# Shaping a nanobody against adenosylcobinamide kinase

The target is adenosylcobinamide kinase from Halalkalibacter oceani, an enzyme of vitamin B12 metabolism.

Target sequence (possibly one domain of the protein): MICFMTGGVRSGKSRYAEQRAIELAQKKDCRLHYLATSAVYDGEMEQRVNFHQQQRQASGQNWHVWEQERNVDTLLAQIDKQDVVLLDCVTTLVSNELFYGWERGEERWRDADYQRKVVAKLTALFTQLAADYQAVIVSNEVTSDLPVADEGTFVYQRILGQLHCELVALADEAIELECGVPCWKKGGRVC

Starting nanobody (VHH): QVQLQESGGGLVQAGGSLRLSCAASGSISGIYATGWYRQAPGKLRELVAAIYSDGDTEYADSVKGRFTISRDNAKNTVYLQMNSLKAEDTAVYYCNAIQREGRLYSDYWGQGTQVTVSS

In silico complex, binder last:
């Protein structure tokens, strides 16, 4: 089961997605997992309460937070199929996978075979989440600063658009958030 | 799994003191932070104080100088000493522990203990 959520910056989608995941977990007495695709902790245990962690802690729920930028599909083996998964976010995950190695000057994203492998990996992830899990999947509609020039931006946007279409097709619920107001595009109440 | 048990709440007059206890049990290896949060009716749960595995502490501005967090490693227990209590401190107090296992960070919560400060 997939609930797919989109919206711009400051749309309130992160809080709405967290609430939806909590609701799903309450129905089945199952664990909450948060797949953090952009969070990077310092290697030392000097992390203080940070802004994103404070928001989840304000919920009072036992969150299980996985920090992994790429190959998020490999985490599913460690997550019980009855558990709830919040994937935050597809926009960042696609960037992490497509532009892997950019810091070393690598341009794997130029290779059509590599592009196809990235799409296949993420499609398989979404298909598995739809079939075997309860998932809330968050994506942005914002074009972020990318680590690459205009050519890479075009490839990224094409792949992201393709994956968004696949997610809408797989999803049981699709929600677009504008200024904190949900608009149901699939399932639930019509906006 | 980590289980947290709070105790020490109750009714106290303004200006009084209470000491809260949070005893941790279960699979407690890897706990790197334990803290106290509070929630008043109609409000979000907010951080009060935290203690980290290295002994560093943090306090909300509203409680600095009045509340002290401490840890007894032999008992796996974290304490919150609350002095000079005010009506505004009335809330349910929750213990939270954050456990790290590699790249996995897990939050655990206790059931809460009521603190009521009468004027």
């Amino acid at each position: 089961m997939i609930c797919f959520m989109t919206g711009g910056v400051r749309s309130g989608k992160s809080r709405y997605a967290e609430q939806r995941a909590i609701e799903l977990a309450q129905k089945k007495d199952c664990r909450l997992h948060y797949l953090a695709t952009s969070a990077v902790y310092d290697g030392e245990m000097e992390q203080r309460v940070n802004f994103h962690q404070q928001q989840r802690q304000a919920s009072g729920q036992n969150w299980h937070v996985w920090e992994q930028e790429r190959n998020v599909d490999t985490l599913l083996a460690q997550i019980d199929k009855q558990d709830v998964v919040l994937l935050d976010c597809v926009t960042t995950l696609v960037s992490n996978e497509l532009f892997y190695g950019w810091e070393r000057g690598e341009e794997r994203w130029r290779d059509a075979d590599y592009q196809r492998k990235v799409v296949a990996k993420l499609t398989a992830l979404f298909t598995q989440l739809a079939a075997d899990y309860q998932a809330v999947i968050v994506s942005n509609e914002v074009t972020s600063d990318l680590p690459v020039a205009d050519e890479g931006t075009f490839v990224y946007q094409r792949i992201l658009g393709q994956l968004h279409c696949e997610l809408v097709a797989l999803a049981d619920e699709a929600i677009e958030l504008e200024c904190g107001v949900p608009c149901w595009k699939k399932g639930g109440r019509v906006c | 799994q980590v289980q947290l048990q709070e105790s020490g709440g109750g009714l106290v007059q303004a200006g009084g003191s209470l000491r809260l206890s949070c005893a941790a049990s279960g699979s407690i290896s890897g706990i790197y932070a334990t803290g106290w949060y509070r929630q008043a009716p109609g409000k979000l749960r907010e951080l009060v104080a935290a203690i980290y595995s290295d002994g560093d502490t943090e306090y909300a501005d509203s409680v600095k100088g009045r509340f002290t967090i401490s840890r007894d490693n032999a008992k796996n227990t974290v304490y919150l000493q609350m002095n000079s209590l005010k009506a505004e401190d009335t809330a349910v107090y929750y213990c939270n522990a954050i456990q790290r296992e590699g790249r996995l960070y897990s939050d655990y919560w206790g059931q809460g203990t009521q603190v009521t400060v009468s004027s």

The site combines a strand, Trp63 to Glu67, with neighbouring loops and a helical stretch around Phe51. At the start, the binder's CDR3 pairs backbone to backbone with that strand, while its CDR2 meets target Arg48. Numbering is sequential along each chain and follows no antibody scheme.

Every structure here, and every gain, loss or tie, is a computational estimate, not a measurement. Each candidate is compared with the working design, the best so far, and its edits carry forward only if it outranks that design.

## The CDR3 strand and the CDR2 loop

The first candidate is Y105F + Y108L, both in CDR3. Binder Tyr105 rests against target Tyr41 and Glu67 and pairs its backbone with Val65, while binder Tyr108 leans on target His64. The edits are predicted to be harmless, with no real gain. Phe105 keeps the backbone bond and the Glu67 contact, and Leu108 only grazes target Asn62. Neither tyrosine hydroxyl seems essential here.

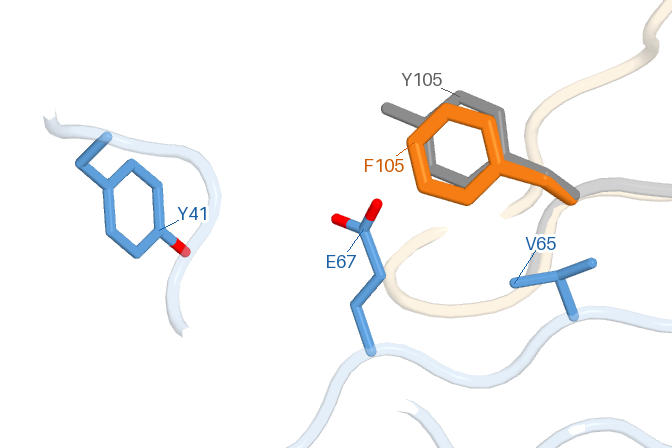
Y105F near target Tyr41, Val65 and Glu67, with the old side chain in gray, the new one in orange and target residues in blue. These views use one predicted model apiece and draw its polar contacts as dashes; the text goes by what most predictions agree on, which may be fewer bonds.

Next comes Y52H + L104R. In CDR2, Tyr52 lies against target Arg48; in CDR3, Leu104 sits on target His64, Val65 and Trp66. The predicted effect is strongly negative, and no reliable binding geometry emerges. A charged arginine may suit that partly aromatic patch poorly, but the smaller ring at 52 could also contribute.

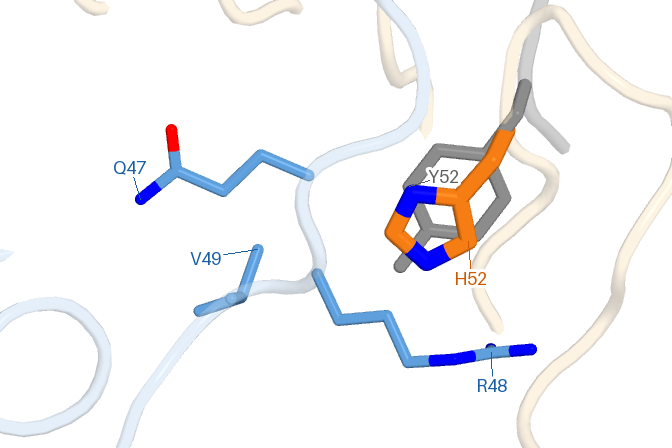
Y52H beside target Gln47, Arg48 and Val49.

S53A + D107K changes CDR2's Ser53, which has no lasting target contact, and CDR3's Asp107, which hydrogen-bonds to target Gln57, touches Asn62 and pairs its backbone with Trp63. This candidate is predicted to bind more weakly. Ala53 remains out of contact, while Lys107 keeps the backbone bond and trades the other partners for target Gln54. Lysine may fit this spot poorly, though an indirect effect of Ala53 cannot be excluded.

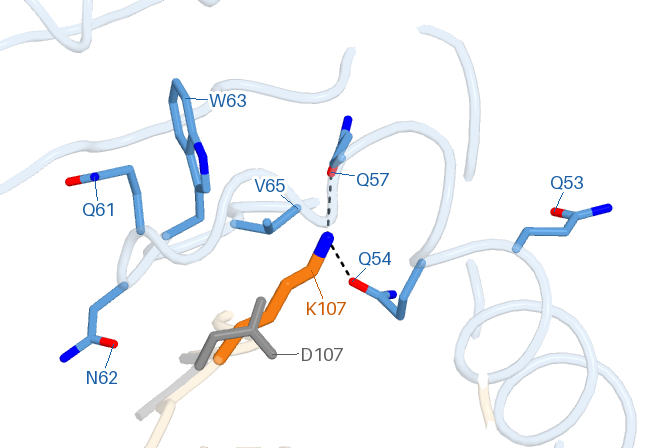
D107K among target Gln54, Gln57, Asn62 and Trp63.

Y105K + S106G alters adjacent CDR3 residues: Tyr105, with its contacts to target Tyr41, Val65 and Glu67, and Ser106, which hydrogen-bonds to and rests on target His64. The pair is predicted to diminish binding sharply, and the complex can no longer be modelled with confidence. Glycine removes the serine hydroxyl and may loosen the paired strand, while lysine gives up an aromatic surface. Either could be responsible.

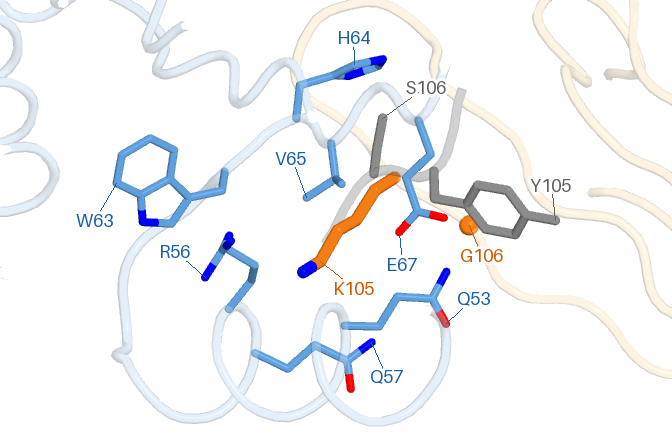
Y105K + S106G along target His64, Val65 and Glu67.

## The two sides of the CDR3 loop

In R100S + L104I, binder Arg100 starts out just brushing target Gly43, and Leu104 covers target His64 to Trp66. The result is far inferior by the score, with no trustworthy placement of the binder. Isoleucine is as hydrophobic as leucine but branches nearer the backbone, so shape may matter at 104. The loss of Arg100 clouds that inference.

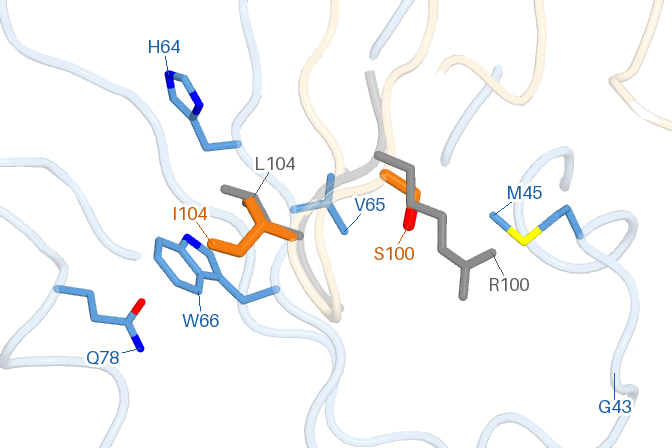
R100S + L104I with target Gly43, His64, Val65 and Trp66.

I98F + Y108Q replaces binder Ile98, in faint contact with target Gln57, and Tyr108, which lies on target His64. These edits are predicted to be very harmful and leave the binding mode unresolved. A bulky ring at 98 might crowd the loop, but there are no dependable contacts to test that idea.

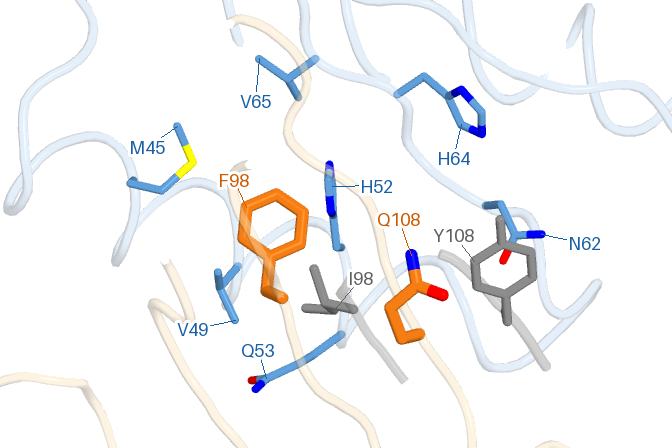
I98F + Y108Q near target Val49, His52, Asn62 and His64.

Y108H alone swaps the binder ring resting on target His64 for a smaller, more polar one. The predicted effect is essentially neutral. His108 merely skims target Asn62, the binder shifts, and the salt bridge from binder Asp56 to target Arg48 disappears. Since the leucine candidate also tied, tyrosine at 108 looks dispensable in this design.

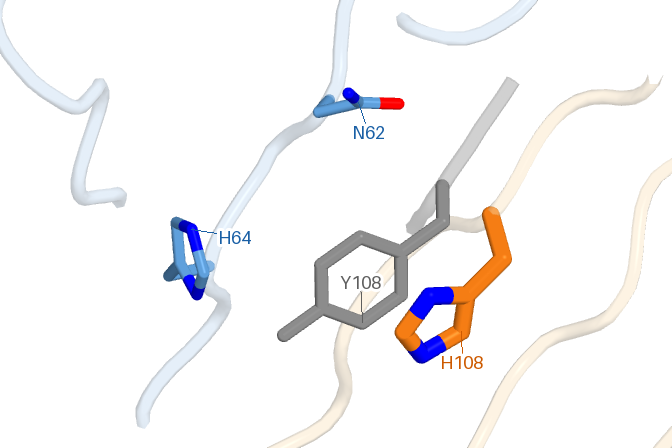
Y108H beside target Asn62 and His64.

I98T + L104D puts polar side chains in place of binder Ile98, at the edge of target Gln57, and Leu104, on target His64, Val65 and Trp66. Binding is predicted to be much weaker, and no convincing complex forms in the model. Both edits remove hydrophobic surface, so this candidate alone cannot separate them.

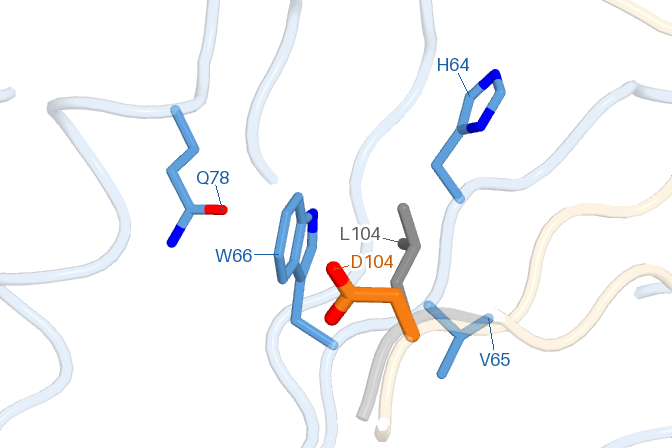
L104D laid onto the earlier design's pose, by target His64, Val65 and Trp66.

The next candidate carries only L104D, replacing the same leucine on target His64 to Trp66. Again the predicted effect is strongly negative, with no dependable geometry, so this edit is sufficient by itself. Aspartate is short and charged, and probably pays to shed its water without replacing leucine's nonpolar packing.

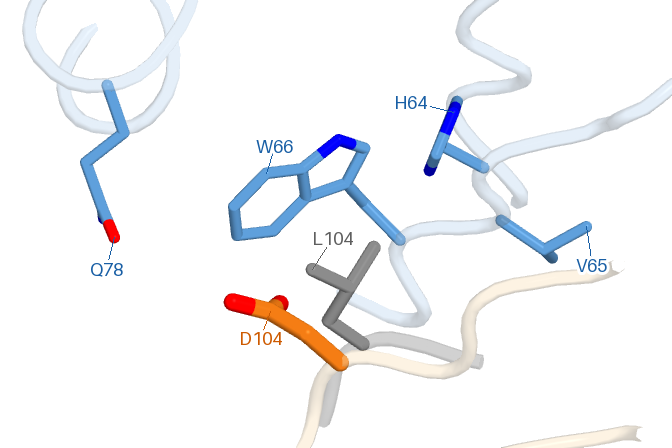
L104D, overlaid on the earlier design's pose, with target His64, Trp66 and Gln78.

## CDR3 along target Trp63 to Glu67

D107F removes the binder carboxylate from a residue that hydrogen-bonds to target Gln57, touches Asn62 and pairs with the Trp63 backbone. It is predicted to bind more tightly and becomes the working design. Phe107 retains the backbone bond and lays its ring against target Trp63 and Val65. Covering these hydrophobic side chains is apparently worth more than the lost polar contact, and it is a job for which the earlier lysine is poorly suited.

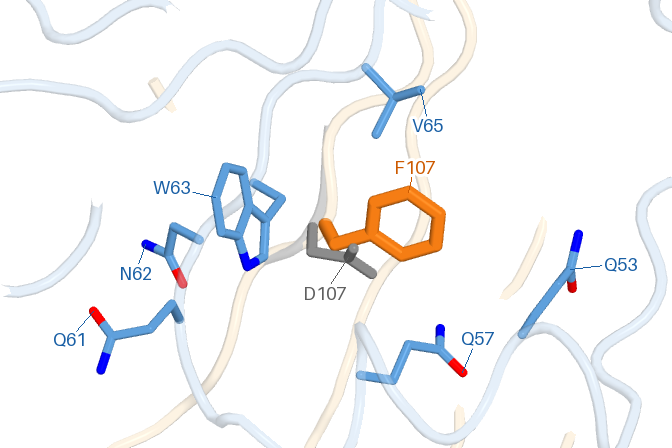
D107F among target Gln57, Asn62, Trp63 and Val65.

R100Y + S106A follows. In the new working design, binder Arg100 forms a salt bridge with target Asp42, and Ser106 still hydrogen-bonds to target His64. This candidate is predicted to diminish binding greatly. Tyr100 finds no stable partner, Ala106 hardly reaches target Trp63 and His64, and binder Tyr108 also leaves His64. Losing both polar interactions is the likely cost, though their shares are unknown.

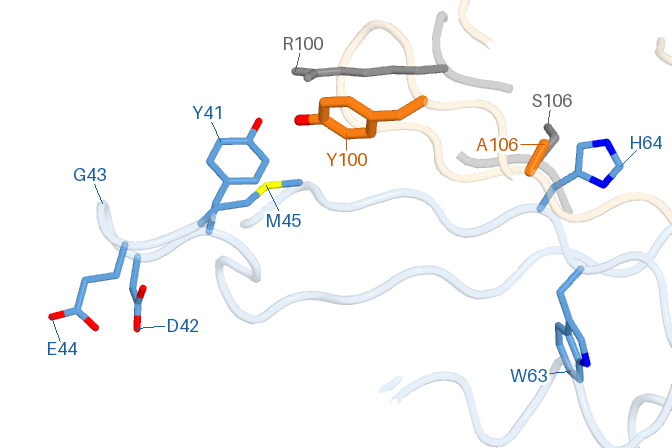
R100Y + S106A near target Asp42, Trp63 and His64.

With Y105L + S106N, the outgoing Tyr105 touches target Gln47 and Glu67 and pairs with Val65, while Ser106 bonds to and rests on target His64. The edits are predicted to be helpful, and both enter the working design. Leu105 keeps the backbone pairing and Glu67 contact and reaches target Val49; Asn106 preserves a hydrogen bond to His64. Elsewhere, binder Tyr32 engages target Arg48 and the Val49 backbone, and framework Leu47 meets target Phe51. The smaller residue at 105 may let this loop settle against the binder, although the pair does not isolate that effect.

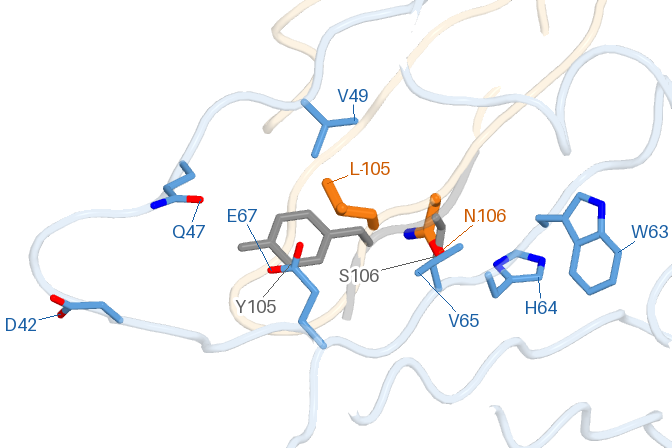
Y105L + S106N with target Gln47, Val49, His64 and Glu67.

## CDR1, CDR2 and the CDR3 tip

A33I + D56S changes Ala33 in CDR1, now against target Phe51, and Asp56 in CDR2, salt-bridged to target Arg48. The candidate is inferior by the score. Ser56 still hydrogen-bonds to Arg48, but Ile33 has no consistent contact, the binder moves, and its Tyr32 loses target Arg48 and Val49. Isoleucine may take up room that Phe51 needs, though the serine could play a part.

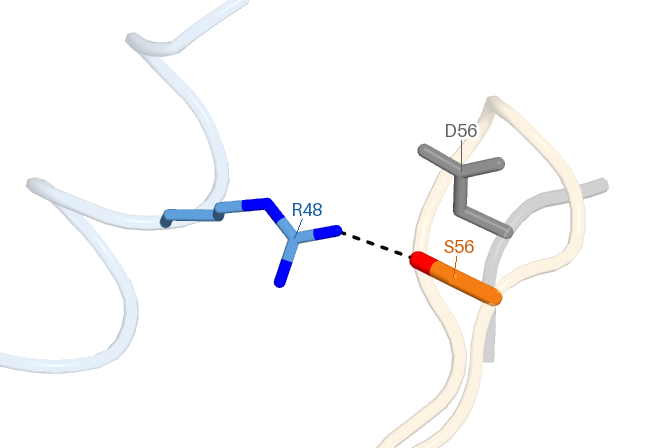
D56S beside target Arg48.

R103L + L105N edits CDR3. Arg103 touches target Tyr41 and Gln68, bonds to the Glu67 backbone and forms a salt bridge with Glu69; Leu105 contacts target Val49 and Glu67 and pairs with Val65. The predicted effect is large and negative. Leu103 keeps only its backbone pairing. Asn105 keeps its own and hydrogen-bonds to Glu67, but leaves Val49. Strand pairing seems insufficient without the side chains that reinforce it.

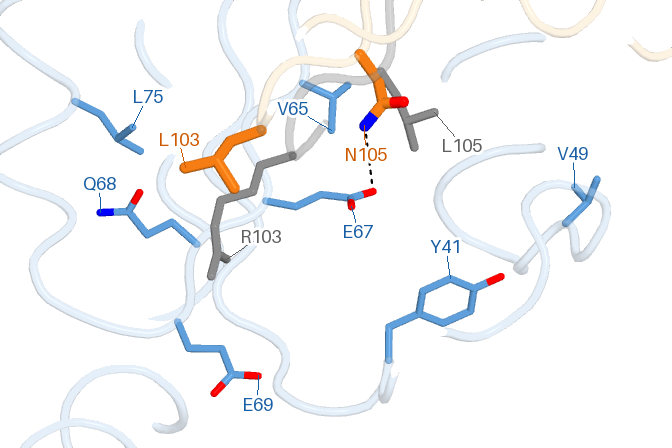
R103L + L105N near target Tyr41, Val49, Glu67 and Glu69.

D56E + N106S lengthens the CDR2 acid that pairs with target Arg48 and returns binder position 106, hydrogen-bonded to target His64, to serine. The combination is predicted to boost binding and is adopted as the working design. Glu56 holds no steady target contact, whereas Ser106 both bonds to His64 and packs against it. Serine may simply fit better, but the contacts do not fully explain the gain. A salt bridge from position 56 appears optional.

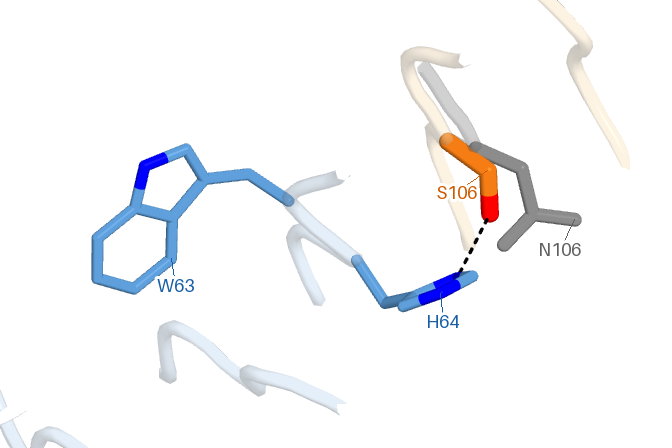
N106S next to target Trp63 and His64.

## Around target Val49 and Phe51

A50P + R100W replaces CDR2's Ala50, against target Phe51, and CDR3's Arg100, which now touches target Glu46, bonds to the Gln47 backbone and forms a salt bridge with Glu67. The candidate is predicted to bind far more weakly, and its placement is uncertain. Proline could distort the binder strand beneath Phe51, and tryptophan cannot supply arginine's charge.

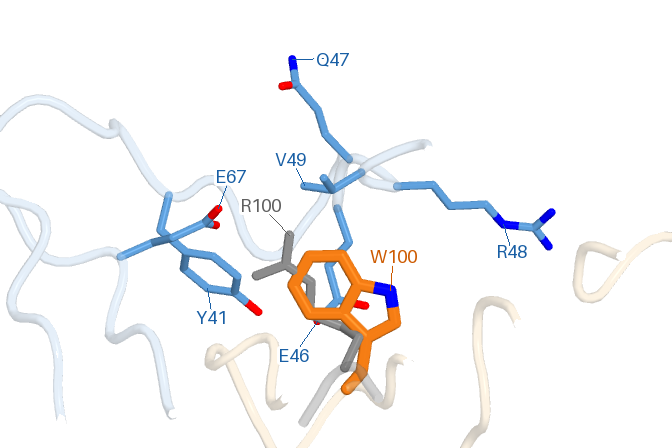
R100W laid onto the earlier design's pose, near target Glu46, Gln47 and Glu67.

G35P + L104F alters Gly35 in CDR1, which just grazes target Phe51, and Leu104, seated on target His64 and Trp66. The edits are predicted to be severely harmful, and the model yields no credible complex. Proline may disrupt the nanobody's sheet, or phenylalanine may be too bulky for leucine's place.

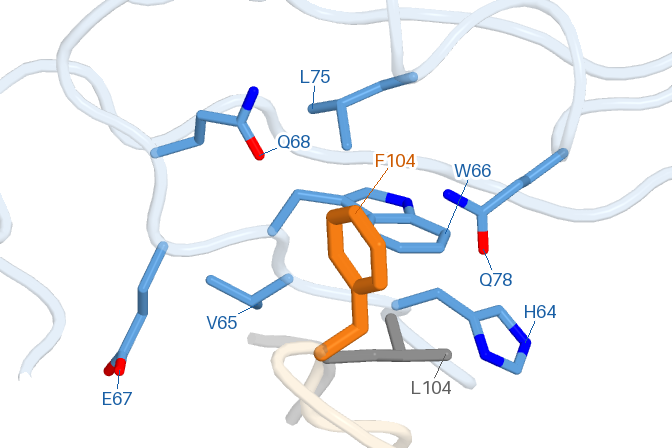
L104F placed on the earlier design's pose, beside target His64, Val65 and Trp66.

L105F enlarges the binder residue that touches target Val49 and pairs with the Val65 backbone. It is far inferior by the score. Phe105 keeps the pairing but exchanges Val49 for Gln47 and Glu67, as tyrosine had it earlier. Binder Tyr32 loses target Arg48 and Val49, and Ala33 loses Phe51. Phenylalanine was tolerated when it replaced another aromatic residue, but here it seems to undo the CDR1 fit that leucine permits.

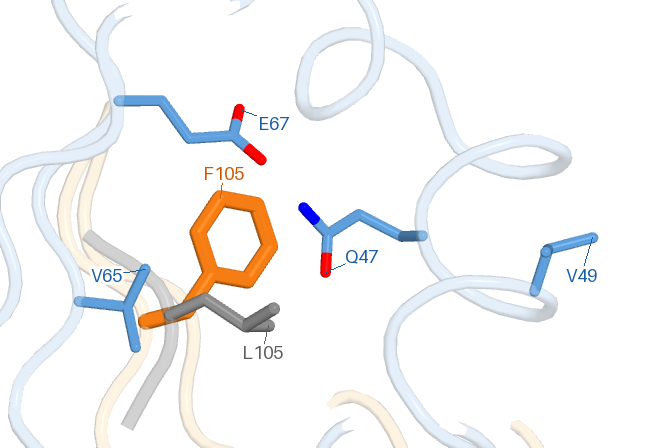
L105F among target Gln47, Val49, Val65 and Glu67.

## What the target wants

The best design overall carries D56E + Y105L + D107F, with Ser106 restored. It is far superior to the start by the score, and its interface is predicted with confidence.

Final sequence: QVQLQESGGGLVQAGGSLRLSCAASGSISGIYATGWYRQAPGKLRELVAAIYSDGETEYADSVKGRFTISRDNAKNTVYLQMNSLKAEDTAVYYCNAIQREGRLLSFYWGQGTQVTVSS

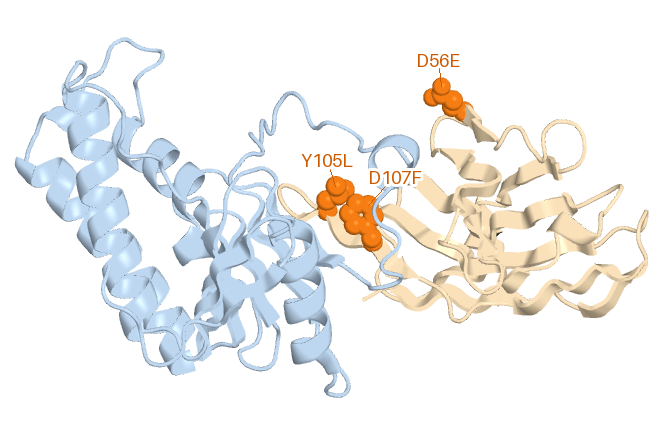
The final complex, with the target in pale blue, the binder in pale orange and side chains that differ from the start as orange spheres.

The predictions favor a CDR3 whose positions 103, 105 and 107 pair with the backbone of target Glu67, Val65 and Trp63. One face of that strand offers hydrophobic side chains: Leu105 for target Val49, and Phe107 for target Val65 and Gln54. The other presents Leu104 to target His64 and Trp66, with a small hydrogen-bonding Ser106 at His64. Binder Arg100 and Arg103 supply long, charged side chains around target Glu67, although neither was changed alone.

Target Phe51 is cradled by binder Ala33, Tyr37, Leu47, Ala50, Tyr52, Asn96 and Ile98, while binder Tyr32 and Asp54 hold target Arg48. The models favor keeping the alanines there small, on evidence from paired edits only. Positions 56 and 108 appear more forgiving.

The clearest things to avoid are aspartate at 104 and an aromatic ring at 105 once CDR1 is engaged. More tentatively, the predictions disfavor other replacements for Leu104, lysine at 107, losing the hydrogen bond at 106, and proline in the strands beneath target Phe51.